Editing a minibinder against a DUF2141 domain-containing protein

The starting design is a 65-residue minibinder whose two helices rest against loops of a DUF2141 domain-containing protein from a Gammaproteobacteria bacterium. All structures and binding effects here are computed, not measured.

Target: MVDTVLNRLLLLATLVSPLPALGEVLTLEVTGVRPNGKGEVIVCLFRNGEHWLDMGQAFGCETRSPDSARIEVVFDVPAGGHYAAQALHDENGDGKPNFRIFPPKFLEGFAFSNGYRPRMKPNYDKAKFEPEPGATVRLDMSY

Starting design: NEEESGESSEEREEREFRIGLREFLEYMREEYEEMRRNGELTPERFLRAFRENFRYFLEVMKEYQ

On binder helix 1, Glu23 touches target Pro103, Phe24 and Tyr27 meet target Met120, and Tyr27 and Glu30 engage target Arg119. On helix 2, Asn53 and Tyr56 lie along the target's Met120 to Pro122 stretch, Val60 and Tyr64 meet its Phe99, and Met61 meets its Phe102. Residues numbered above 65 always belong to the target, and the others named here to the binder. Each variant is made from the best design so far, the template.

Scoring places E16Q+E34M+N53G+Y56D far below the template in predicted binding. No reliable pose emerges. Asn53 had touched Met120 and hydrogen-bonded to the Lys121 backbone, while Tyr56 covered Met120 through Pro122. Glycine and aspartate probably strip away that packing.

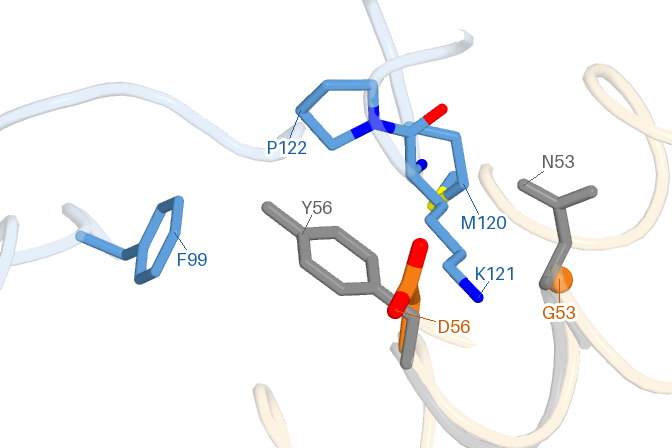
Y56D and N53G overlaid on the template's pose near target Phe99, Met120, Lys121 and Pro122, with old side chains gray, new ones orange and target residues blue. The close-ups each come from a single predicted structure, whose polar contacts are dashed; the text counts only contacts that most of the models share.

For E23S+Y32R+V60I, the predicted verdict is strongly destabilizing for binding. The edits alter contacts with Pro103 and Phe99, while Tyr32 had no steady target partner. Without a dependable pose, the cause stays open.

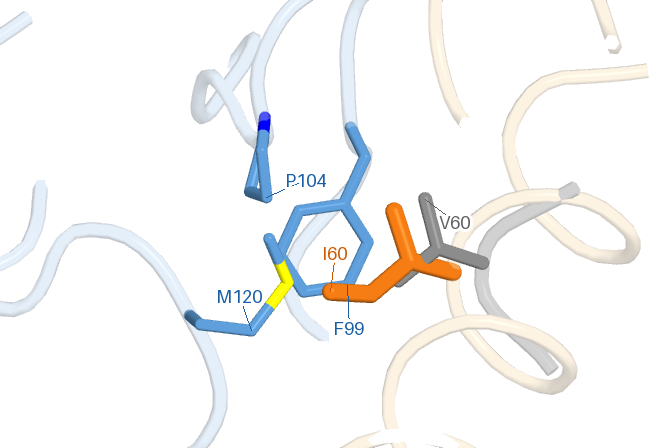
V60I overlaid on the template's pose near target Phe99, Pro104 and Met120.

Let's talk about E30A+N53L+E63Q+Y64K. It is predicted to hurt binding badly, and its placement is uncertain. The new side chains cannot reproduce Glu30's salt bridge to Arg119 or Asn53's hydrogen bond, and lysine removes the ring that lay against Phe99.

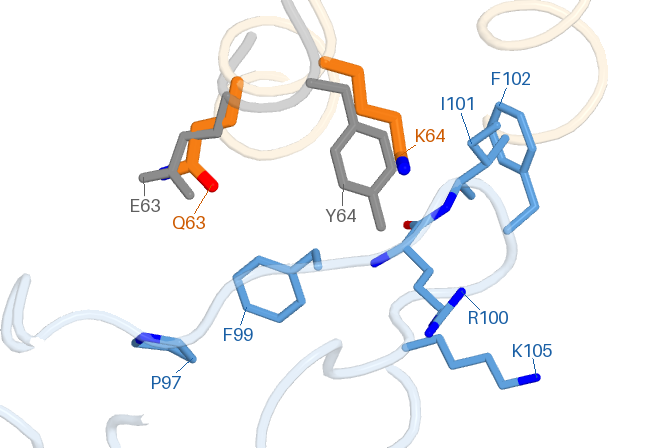
Y64K and E63Q overlaid on the template's pose near target Pro97 and Phe99.

N53D+Y64V ranks below the template in predicted binding, with no convincing pose. Both original residues hydrogen-bonded to target backbone, at Lys121 and Phe99 respectively. Neither replacement side chain normally donates a hydrogen bond, which may contribute.

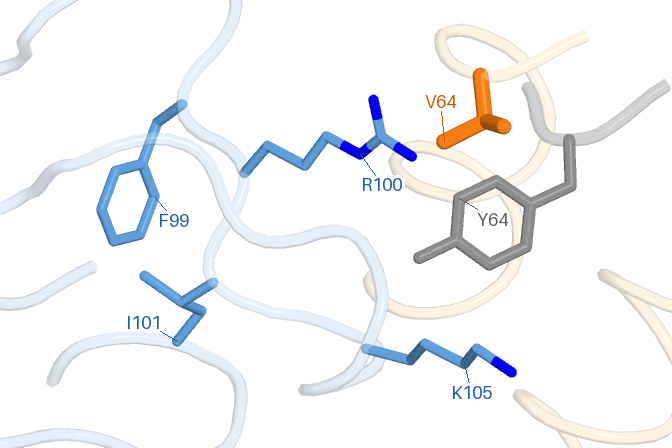
Y64V near target Phe99, Arg100, Ile101 and Lys105.

With E16A+E23I+Y27R, the computed verdict is a large loss of binding. Tyr27 had rested on Arg119 and Met120. An arginine there could repel Arg119, though the model is too uncertain to show it.

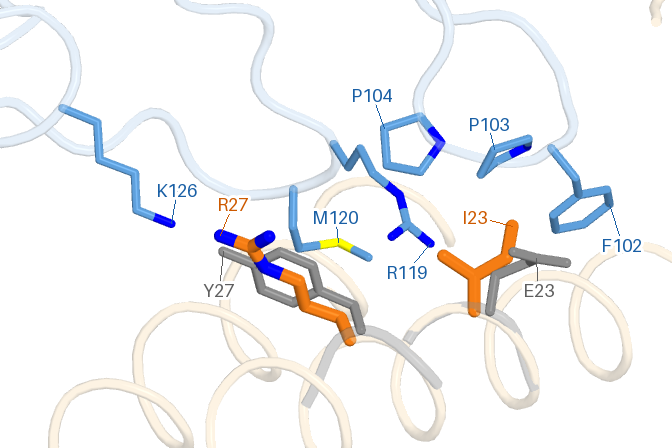
Y27R and E23I overlaid on the template's pose near target Pro103, Arg119 and Met120.

Take E52S+Y56M+V60Y. It is expected to weaken binding greatly, and finds no clear pose. Methionine replaces the flat ring along Met120 to Pro122, while tyrosine may crowd the spot where Val60 met Phe99.

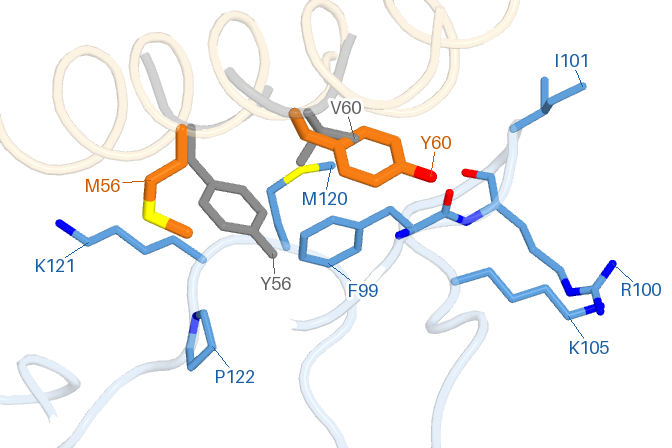
V60Y and Y56M overlaid on the template's pose near target Phe99, Met120 and Pro122.

The prediction puts E16D+E23Q+Y56M+Y64D far below the template. Its bound arrangement is unresolved, but helix 2 gives up both tyrosines that touched the target, and aspartate seems a poor partner for nonpolar Phe99.

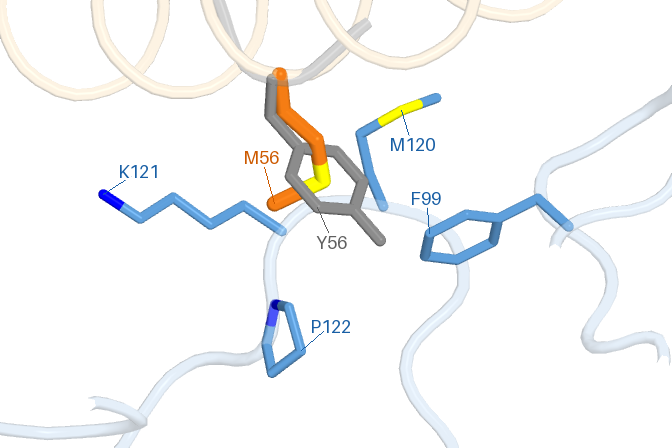
Y56M overlaid on the template's pose near target Met120, Lys121 and Pro122.

For I19R+E34F+E52D+N53S, the modelled verdict is strongly destabilizing, with no trustworthy pose. Of the four original residues, only Asn53 made substantial contact. Serine may be too short to reach the Lys121 backbone, although the other edits could also matter.

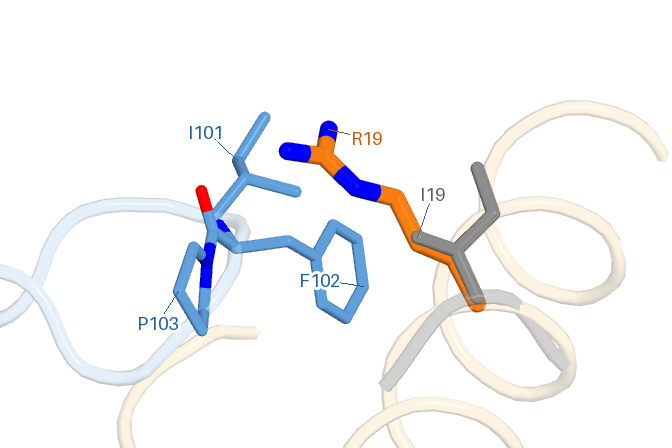
I19R overlaid on the template's pose near target Ile101, Phe102 and Pro103.

Consider E16Y+E23K+E31D. Predicted binding falls sharply, and the binder cannot be placed reliably. Glu23 had touched Pro103, and Glu31 grazed Lys126. Reversing the charge at 23 may be unfavorable with Arg119 nearby.

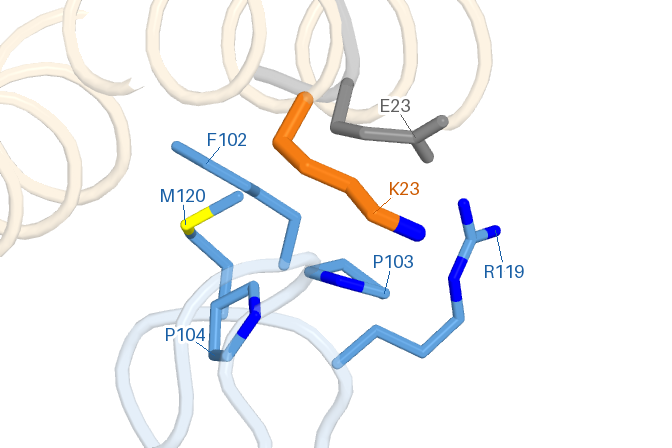
E23K overlaid on the template's pose near target Pro103, Pro104 and Arg119.

Scoring places E23F+Y56F+Y64M above the template in predicted binding, so it becomes the template. Position 23 moves from Pro103 to Pro104, Arg119 and Met120. Phe56 keeps the tyrosine's partners and adds Phe106. Met64 gives up the packing and hydrogen bond at Phe99 to meet Ile101. Better nonpolar coverage of these loops is a plausible reason, but no single edit can take the credit.

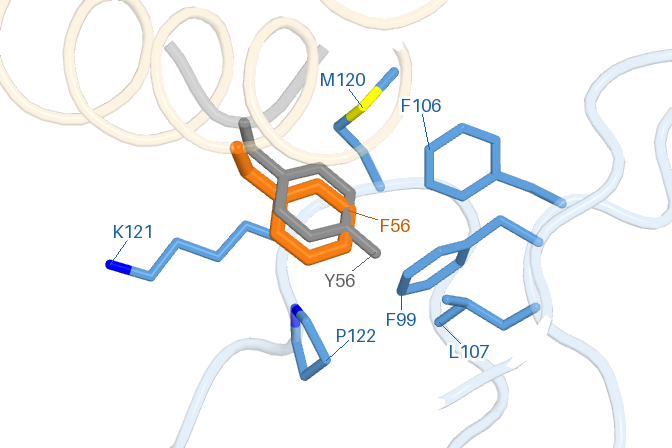
Y56F near target Phe106, Met120, Lys121 and Pro122.

For V60A+M61Y, the predicted verdict is roughly neutral, and the template stays. Val60 touched Phe99 and Phe106, whereas Ala60 touches Ile101, as binder Phe57 now does too. Position 61 has no steady contact in either model. The gains and losses may simply cancel.

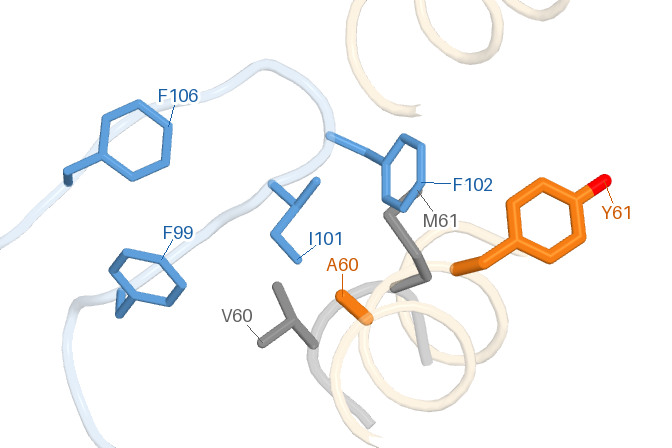
V60A and M61Y near target Phe99, Ile101, Phe102 and Phe106.

Let's look at E16I+L21F. It is predicted to help binding, and both edits carry forward. Glu16 had no steady partner, but Ile16 reaches Ile101. Binder Ile19 gains Ile101 and Pro104, and Phe57 gains Phe106. This added hydrophobic packing apparently outweighs losing the salt bridges from Glu31 and Glu34 to Lys126. Position 21 makes no steady target contact before or after, so any contribution is probably indirect.

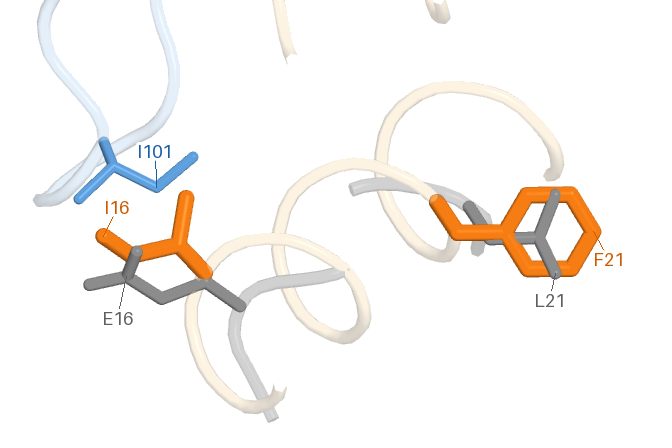
E16I and L21F with target Ile101.

N1D+I19L falls below the template in computed binding. Ile19 had contacted Ile101, Phe102 and Pro104, and Leu19 holds none of them steadily. Phe56 and Phe57 also lose Phe106, and Met64 loses Ile101. Leucine's different branching may loosen the fit in this setting, but N1D cannot be excluded, even though position 1 lacks a steady contact in both models.

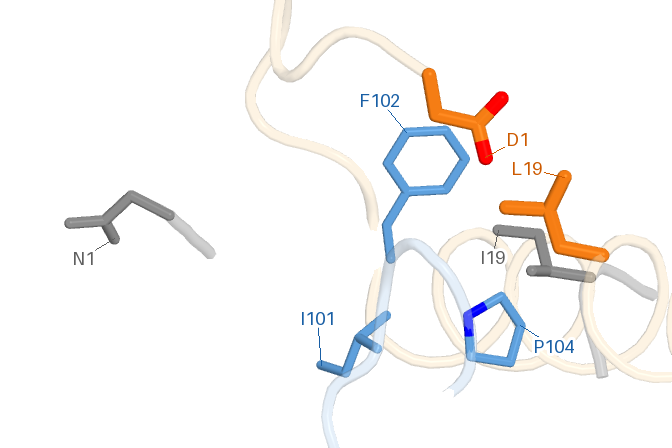
I19L and N1D with target Ile101, Phe102 and Pro104.

For E3P+I19L+V60A+M61Y, the predicted verdict is stabilizing for binding, and all four edits enter the template. Leu19 keeps only Phe102, Ala60 keeps Phe99 but drops Phe106, and Tyr61 meets Ile101 where the template's Met61 met Phe106. Both Lys126 salt bridges return, and Phe56 gains Phe99 while losing Leu107. Phe23 and Phe57 lose Phe106. Position 3 has no steady contact either way.

Three of these edits appeared earlier in neutral or worse variants, so their effect seems to depend on the surrounding sequence. A small residue at 60 beside a large one at 61 may let the helices settle differently, though an indirect effect of Pro3 is also possible.

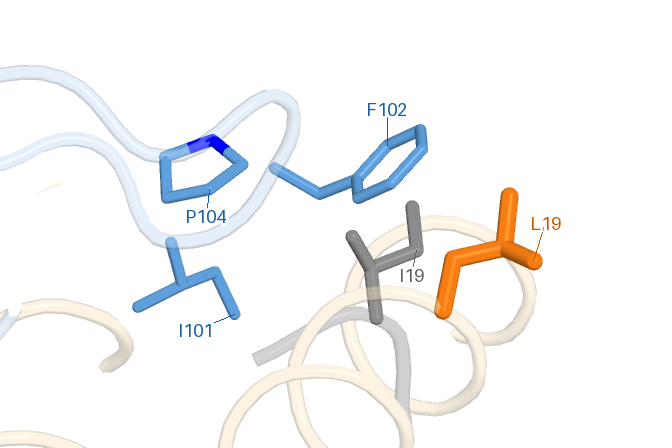
I19L near target Ile101, Phe102 and Pro104.

Now take F24L+E30M+E31Q+E52D. It is expected to hurt binding severely, and gives no credible pose. Neutral residues at 30 and 31 cannot form the salt bridges to Arg119 and Lys126, and leucine removes a ring from beside Met120. Any of these losses could contribute.

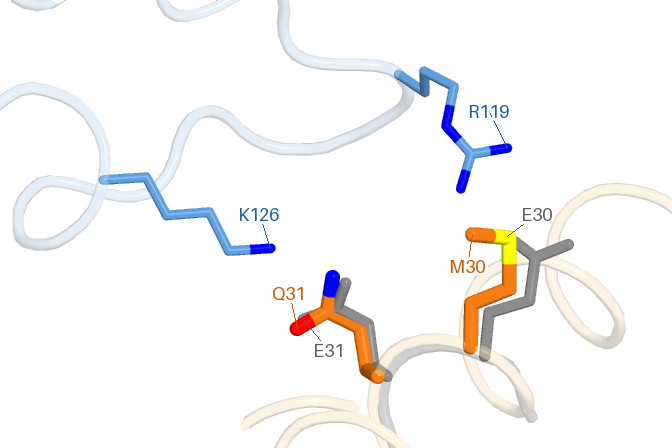
E30M and E31Q overlaid on the template's pose near target Arg119 and Lys126.

Scoring puts F23Y+N53Q+F56Y below the template in predicted binding. Tyr23 exchanges packing against Arg119 for hydrogen bonds to its backbone and side chain, Gln53 preserves the bond to Lys121, and Tyr56 loses Phe106 and Pro122. The extra hydrogen bonds may not repay the lost packing and the cost of taking hydroxyls out of water.

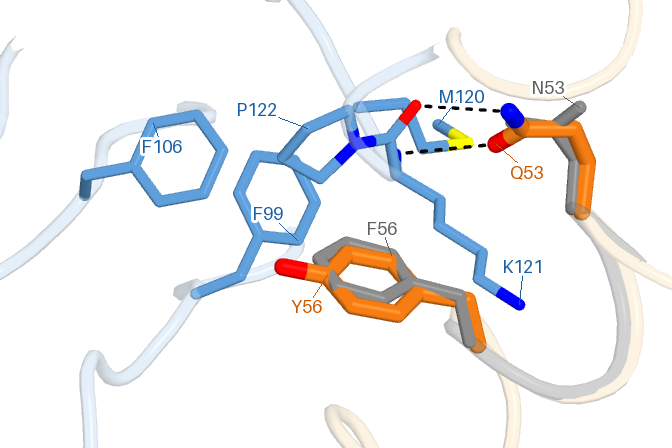
F56Y and N53Q near target Phe106, Met120, Lys121 and Pro122.

With E26G+L47A+E63N, the computed verdict is strongly destabilizing, and the pose is uncertain. Asn63 cannot keep Glu63's salt bridge to Lys96. Glu26 and Leu47 had no steady target contacts, but a mid-helix glycine and a trimmed leucine could weaken the binder's own fold.

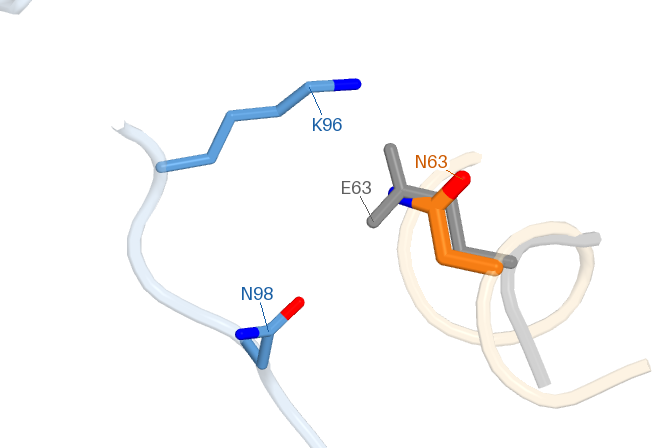
E63N overlaid on the template's pose near target Lys96 and Asn98.

The best design overall is E3P+E16I+I19L+L21F+E23F+Y56F+V60A+M61Y+Y64M. It is predicted to bind far better than the start, and its interface is modelled with confidence.

Final design: NEPESGESSEEREERIFRLGFRFFLEYMREEYEEMRRNGELTPERFLRAFRENFRFFLEAYKEMQ

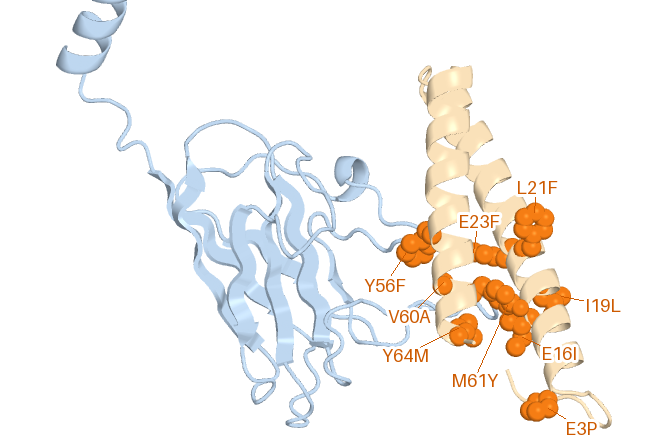
The whole final complex, with the target pale blue, the binder pale orange and side chains that differ from the start as orange spheres.

The predictions favor an aromatic cluster around target Met120, built from binder Phe23, Phe24, Tyr27 and Phe56, with Asn53 bonding to the Lys121 backbone. Every variant replacing Asn53 fares worse, though always alongside other edits. The target's Phe99 to Phe102 stretch suits largely nonpolar partners: Ala60 for Phe99, Leu19 for Phe102, and Ile16, Phe57, Tyr61 and Met64 around Ile101. In the final model, binder Asn1 also touches Arg100 and hydrogen-bonds to the Phe102 backbone.

Around that core, the predictions favor glutamates facing the target's positive charges: Glu30 for Arg119, Glu31 and Glu34 for Lys126, and Glu63 for Lys96. Since no edit was tested alone, the cautions are inferences: avoid positive charge at 23 or 27, nonaromatic residues at 56, glycine within the helices, neutralizing the glutamates that form salt bridges, and trading nonpolar packing for extra hydrogen bonds.